Target, a VRR-NUC domain containing protein: MIRERDIEAKVVALAKKAGWLSYKFVSPSQRGVPDRIFIRDGCVIFIEFKAPGKTPTPLQAATISKLRKADCTVHVCDSVESACNALWI

Starting binder, a nanobody (VHH): QVQLVESGGGLVQAGDSLRLSCAASGLTVSDNAMGWFRQAPGREREFVASIHWNGKAIYGTDSVKGRFAISRDNAKNTMYLQMNSLKPEDTAVYYCAANVPYYTGSSKMYWGQGTQVTVSS

Residues are numbered sequentially along each chain, not by an antibody scheme. Every structure and outcome here is a computed prediction, with no laboratory measurement behind it.

The site includes the target's W88, near its C-terminus, the strands carrying R40, C43, I45, H75 and V76, and a helix bearing S65 and R68. The binder initially surrounds target W88 with F37, F47, S50, N99 and M109. Its CDR2 lies against target W20, R40 and C43, while CDR3 runs past target H75 to the helix.

Each step makes replacements in the parent sequence, the best design so far, and is judged against it. Residues belong to the binder unless marked as the target's.

## Step 1: positions 58 and 103

Problem: Would I58P + Y103M disrupt binding to the target?

Solution: Yes, predicted binding is weaker, and the parent sequence stays. I58 in CDR2 rests on target W20, R40 and C43, whereas proline only grazes C43. In CDR3, M103 keeps tyrosine's contact with target S65 and adds A61 and I64. Hydrogen bonds from S50 to target W88 and from the Y59 backbone to target R40 vanish. Proline may distort CDR2, though neither replacement is tested alone.

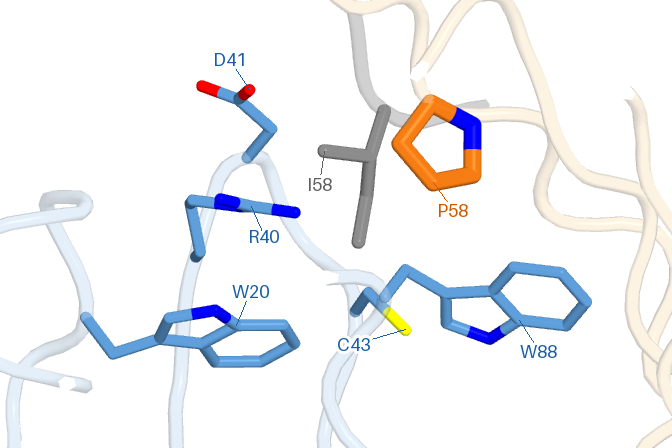
I58P near target W20, R40 and C43, with the old side chain gray, the new one orange and target residues blue. These views use one predicted model apiece and draw its polar contacts as dashes; the text goes by what most predictions agree on, which may be fewer bonds.

## Step 2: position 102

Problem: True or false: Y102E makes the nanobody a weaker binder.

Solution: False; predicted binding barely shifts, and Y102 stays. This CDR3 residue hydrogen-bonds to target R68 through its backbone, which glutamate does equally well. The ring appears dispensable.

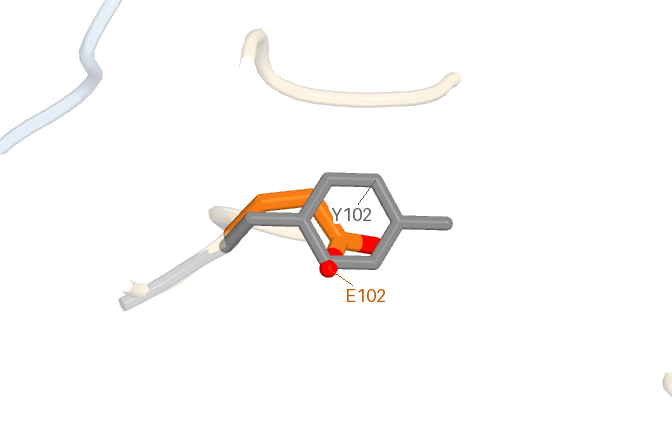
Y102E, with no target residue close enough to be drawn.

## Step 3: positions 35 and 102

Problem: Is the G35N + Y102N variant a stronger binder?

Solution: No, it is predicted to be far weaker and is discarded. G35 in CDR1 lies just within reach of target W88, and Y102 bonds to target R68, but the variant cannot be placed reliably on the target. Since position 102 tolerates glutamate, crowding at position 35 is the likelier, unproven, cause.

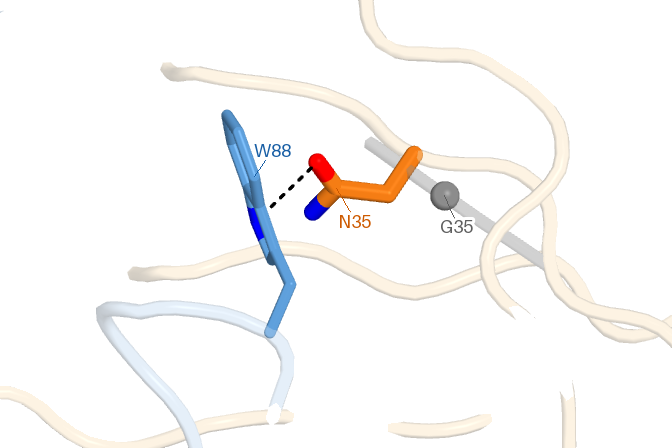
G35N beside target W88.

## Step 4: position 59

Problem: Is binding lost with Y59F?

Solution: No, it is preserved in the model, with no gain to carry forward. The hydrogen bond from this CDR2 position to target R40 uses the backbone, so it survives removal of the hydroxyl.

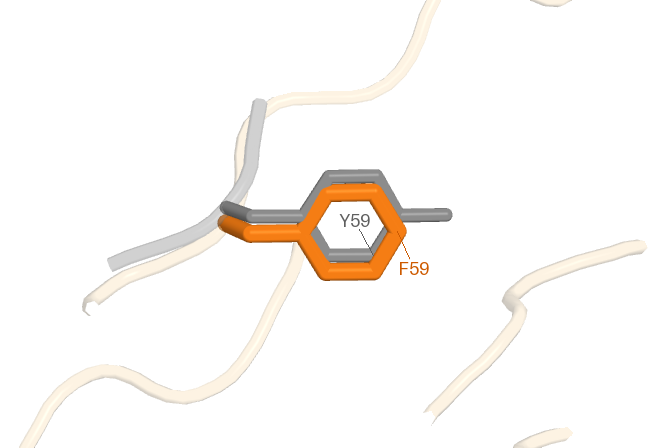
Y59F, with no target residue near enough to show.

## Step 5: positions 99 and 105

Problem: Would N99L + G105K, both in CDR3, disrupt binding?

Solution: No, the pair enhances predicted binding and enters the parent sequence. Leucine gives up asparagine's hydrogen bond to the backbone of target N85, keeps contact with target H75 and W88, and packs against N85 and A86. G105 brushes target T55 and V76, and lysine only V76. S50 loses its hydrogen bond to target W88. The credit cannot be divided between the replacements.

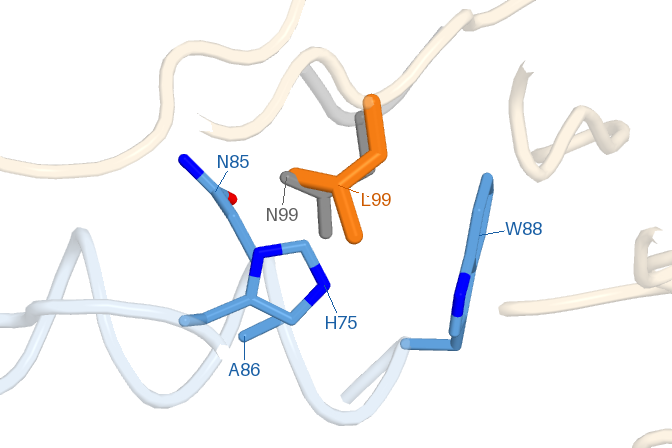
N99L among target H75, N85, A86 and W88.

## Step 6: position 104

Problem: True or false: T104G weakens binding.

Solution: False, the modelled binding is stronger, and G104 is kept. Threonine only skims target T55 and P56; glycine does the same and also approaches A61. Y103 shifts from target R68 toward A61, W53 gains a hydrogen bond to the backbone of target D71, and L99 leaves target N85 and W88. Glycine's flexibility may let CDR3 settle more comfortably.

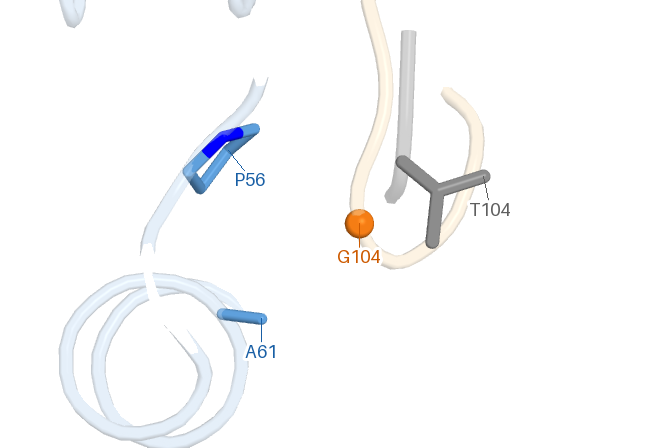
T104G near target P56 and A61.

## Step 7: position 33

Problem: Is the A33M variant a stronger binder?

Solution: No, it is expected to be weaker, so alanine stays. A33 in CDR1 sits against target W88. Methionine also reaches target I45 and T73, but H52 loses contact with W88. The longer side chain seems to intrude on its neighbour's packing.

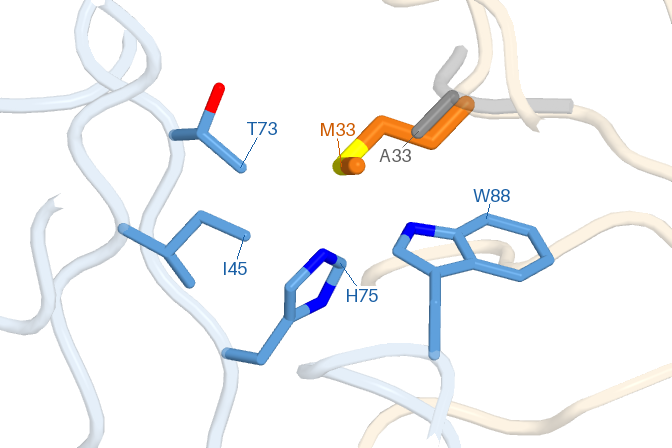
A33M among target I45, T73, H75 and W88.

## Step 8: positions 34 and 58

Problem: Is binding lost with M34W + I58K?

Solution: Yes, predicted binding declines sharply, and both are dropped. M34 in CDR1 hardly meets target W88, while I58 covers target W20, R40 and C43. The variant has no dependable binding arrangement. Tryptophan could strain the nanobody's core, or lysine could be repelled by target R40.

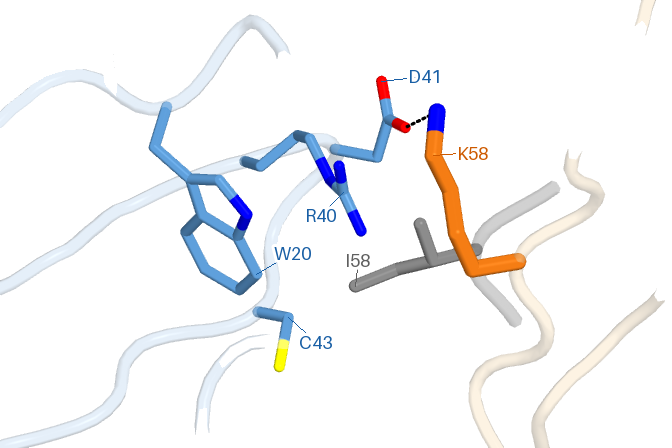
I58K near target W20, R40, D41 and C43.

## Step 9: positions 106 and 107

Problem: Would S106T + S107A disrupt binding?

Solution: Yes, severely in the model, and both CDR3 serines stay. Threonine packs on target C77, D78 and S82, where S106 makes only glancing contact. Alanine, however, loses the hydrogen bond and packing of S107 with target H75, along with its backbone pairing with target V76. P101 also leaves target H75, and the bonds from Y102 to target R68 and W53 to target D71 break. S107 probably anchors the loop, although it is not changed alone.

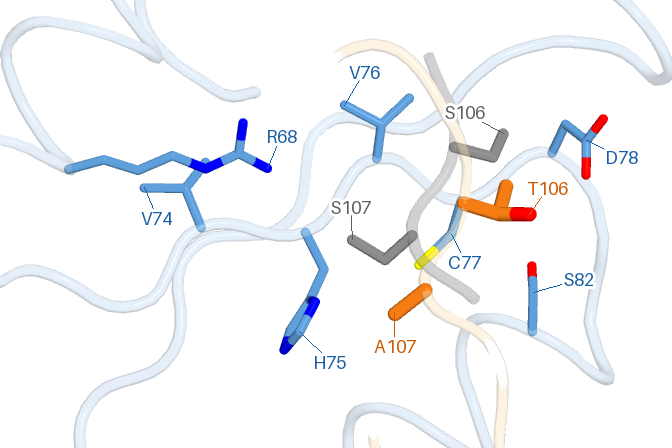
S106T + S107A near target H75, V76, C77, D78 and S82.

## Step 10: positions 52 and 109

Problem: True or false: H52R + M109N makes a weaker binder.

Solution: True, it is predicted to be much weaker and is set aside. H52 in CDR2 packs on target C43 and W88, and M109 in CDR3 on target N85 and W88. The variant binds in a different orientation, with arginine forming a salt bridge to target D41 but pressing against the like-charged R40. Asparagine scarcely reaches target W88. The salt bridge apparently cannot make up for the lost packing.

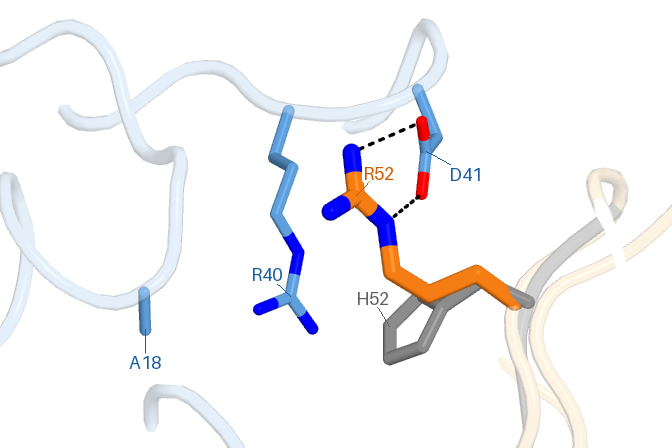
H52R near target A18, R40 and D41, with the old binder laid onto the new pose.

## Step 11: position 99

Problem: Is the L99V variant a stronger binder?

Solution: No, it is computed to bind about as well, and leucine stays. Valine retains the contacts with target H75 and A86 and adds W88. A97 gains contact with target W88 as H52 loses it, and S106 hydrogen-bonds to target D78. These rearrangements seem to balance.

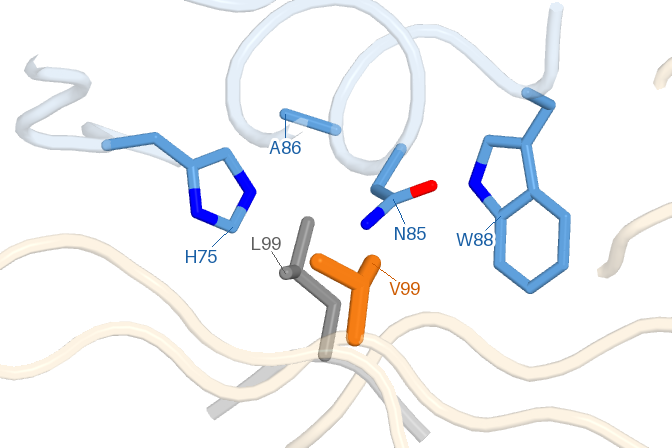
L99V among target H75, N85, A86 and W88.

## Step 12: positions 52 and 109

Problem: Is binding lost with H52F + M109E?

Solution: Yes, predicted binding falls steeply, and neither is kept. Both original residues pack on target W88, but neither replacement holds a stable contact with the target. L99 moves from target H75 to W88, A33 leaves target W88, and W53 loses its hydrogen bond to target T73. Glutamate plausibly suits the tryptophan's nonpolar surface poorly, but phenylalanine may also be responsible.

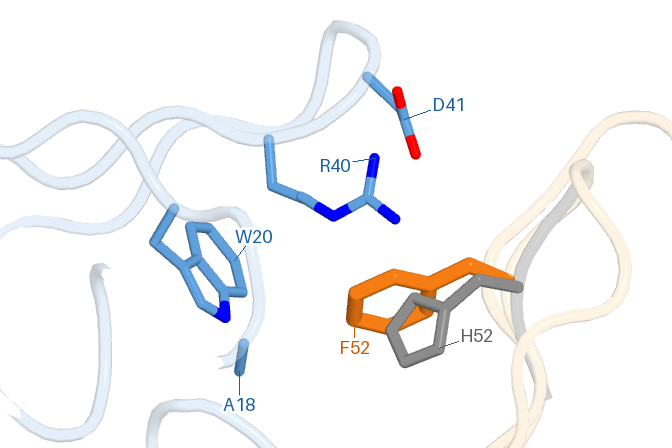
H52F near target W20, R40 and D41, with the old binder superimposed on the new pose.

## Step 13: positions 58 and 97

Problem: Would I58L + A97K disrupt binding?

Solution: Yes, modelled binding weakens, and the parent sequence stands. Leucine matches isoleucine's contacts with target W20, R40 and C43. In CDR3, A97 only grazes target W88, while lysine packs on it and hydrogen-bonds to the backbone of target N85. M109 loses W88, suggesting that lysine displaces a better partner, though leucine is not cleared.

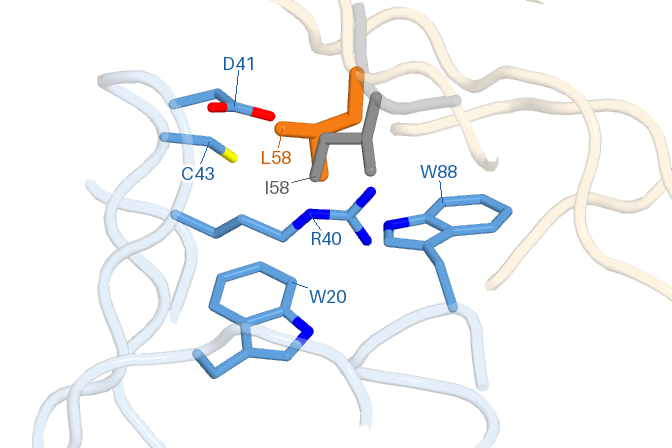
I58L near target W20, R40 and C43.

## Step 14: positions 53 and 57

Problem: True or false: W53S + A57T, both in CDR2, weakens binding.

Solution: False, predicted binding strengthens, and both join the parent sequence. Tryptophan packs on target D71 and hydrogen-bonds to its backbone and to target T73, whereas serine merely brushes T73. Position 57 remains in faint contact with target D41, and A97 now packs on target W88. The contacts do not readily explain the gain.

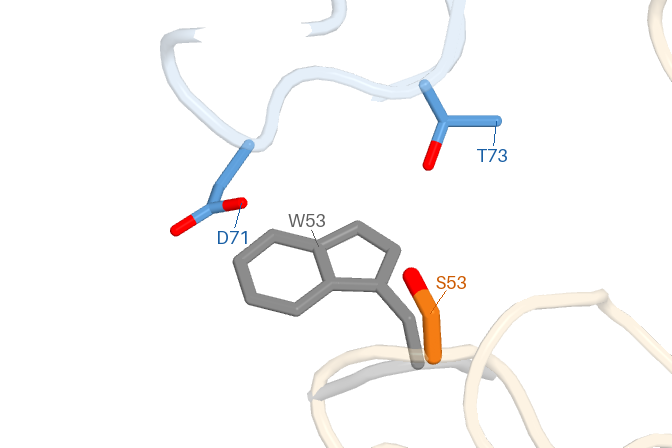
W53S beside target D71 and T73.

## Step 15: positions 33 and 59

Problem: Is the A33V + Y59F variant a stronger binder?

Solution: No, it is expected to be far weaker and is dropped. Valine still touches target W88, and F59 keeps the backbone bond to target R40, but H52 moves from target W88 to I45. Y59F alone is neutral in an earlier parent sequence, so valine's extra bulk is the likely cause, echoing A33M.

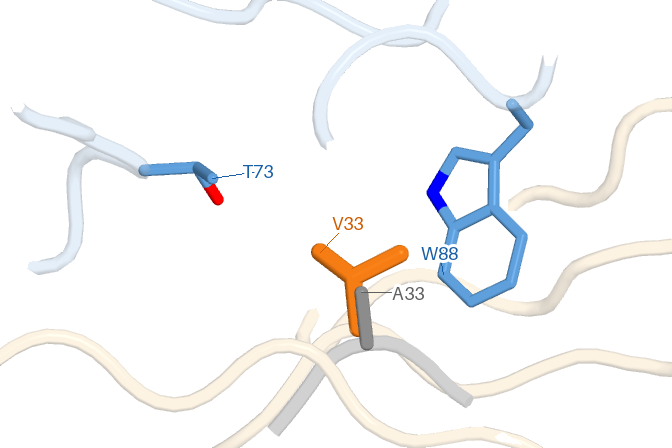
A33V beside target T73 and W88.

## Step 16: positions 52 and 53

Problem: Is binding lost with H52Y + S53W?

Solution: Yes, it declines greatly in the prediction, and neither is kept. Tyrosine retains histidine's contacts with target C43 and W88, adds T73 and hydrogen-bonds to W88. The restored tryptophan packs on target T73. Despite these and other gains, K56, A97 and P101 lose target G42, W88 and H75, respectively. Adjacent large rings may push the binder out of place.

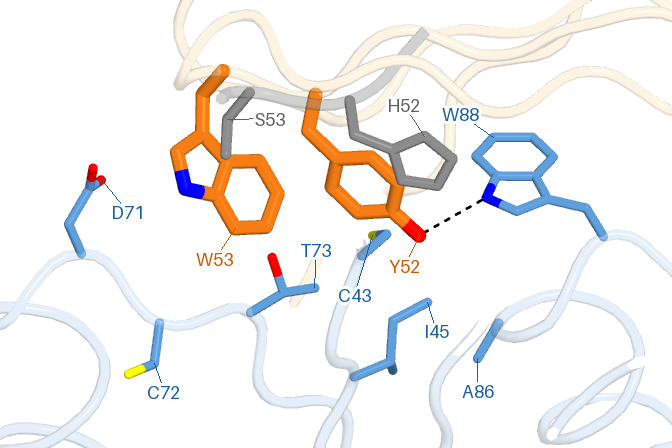
H52Y + S53W near target C43, I45, D71, T73 and W88.

## Step 17: position 99

Problem: Would L99S disrupt binding?

Solution: No, predicted binding looks undisturbed, and leucine stays. Serine trades contact with target H75 and A86 for W88, which H52 releases. S106 gains hydrogen bonds to target D78 and the backbone of V76, perhaps compensating. Position 99 thus seems not to require a hydrophobic side chain.

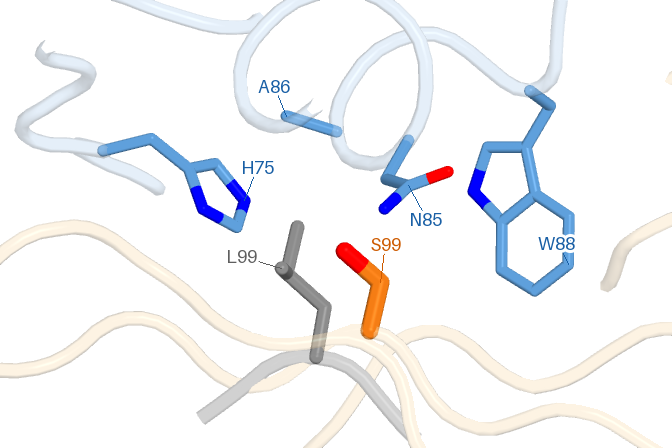
L99S among target H75, N85, A86 and W88.

## Step 18: positions 33 and 103

Problem: True or false: A33K + Y103D makes a weaker binder.

Solution: True, it is modelled as far weaker and is discarded. Lysine keeps alanine's contact with target W88 and hydrogen-bonds to the backbone of target A86. Aspartate swaps tyrosine's packing on target A61 and S65 for a salt bridge with target R68. Y102 loses its bond to target R68, S107 its packing on target H75, and H52 again leaves target W88. Crowding at position 33 fits, though aspartate may contribute.

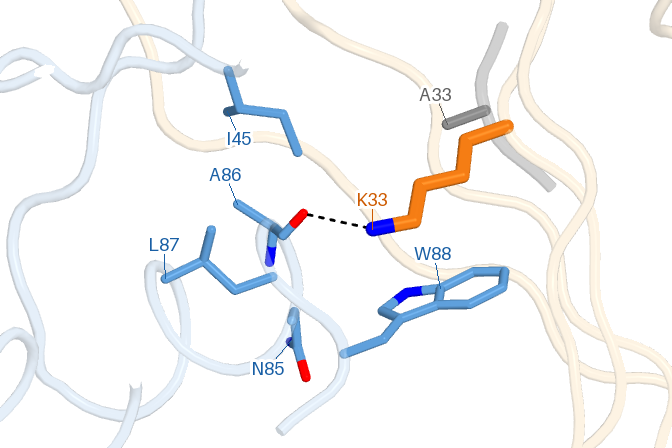
A33K near target I45, N85, A86 and W88.

## The resulting design

The best design carries W53S + A57T + N99L + T104G + G105K. It is predicted to bind far better than the starting nanobody, with a confidently modelled interface.

Final sequence: QVQLVESGGGLVQAGDSLRLSCAASGLTVSDNAMGWFRQAPGREREFVASIHSNGKTIYGTDSVKGRFAISRDNAKNTMYLQMNSLKPEDTAVYYCAALVPYYGKSSKMYWGQGTQVTVSS

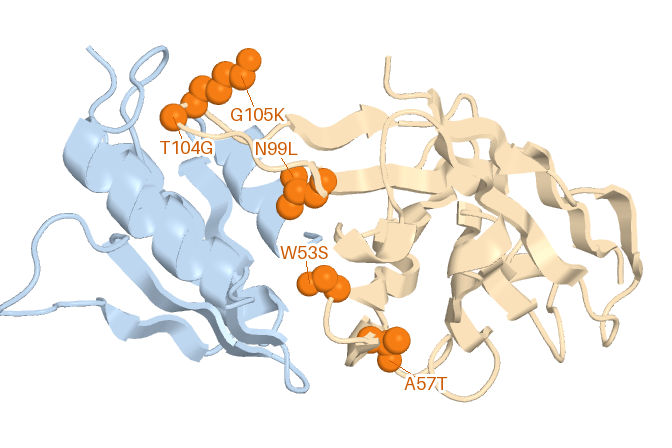
The final complex, with the target pale blue, the binder pale orange and side chains that differ from the start as orange spheres.

## What this target wants

The predictions favor a close, largely nonpolar enclosure of target W88 by A33, F37, F47, S50, H52, A97 and M109. They favor a small residue at 33, where every larger one tried accompanies loss of the H52 contact with that tryptophan. They also support keeping G35, H52 and M109, although these are only changed alongside other positions.

Beyond that enclosure, the models favor an aliphatic side chain at 58 against target W20, R40 and C43, serine at 107 to bond with target H75 and V76, and glycine at 104. P101 covers target H75, and Y103 meets the helix at target A61 and S65. Positions 59 and 102 bond through their backbones and tolerate some variation, position 99 accepts leucine, valine or serine, and serine at 53 is favored together with threonine at 57.

The predictions argue against added bulk or charge around target W88, proline or lysine at 58, and trading established packing for a new salt bridge.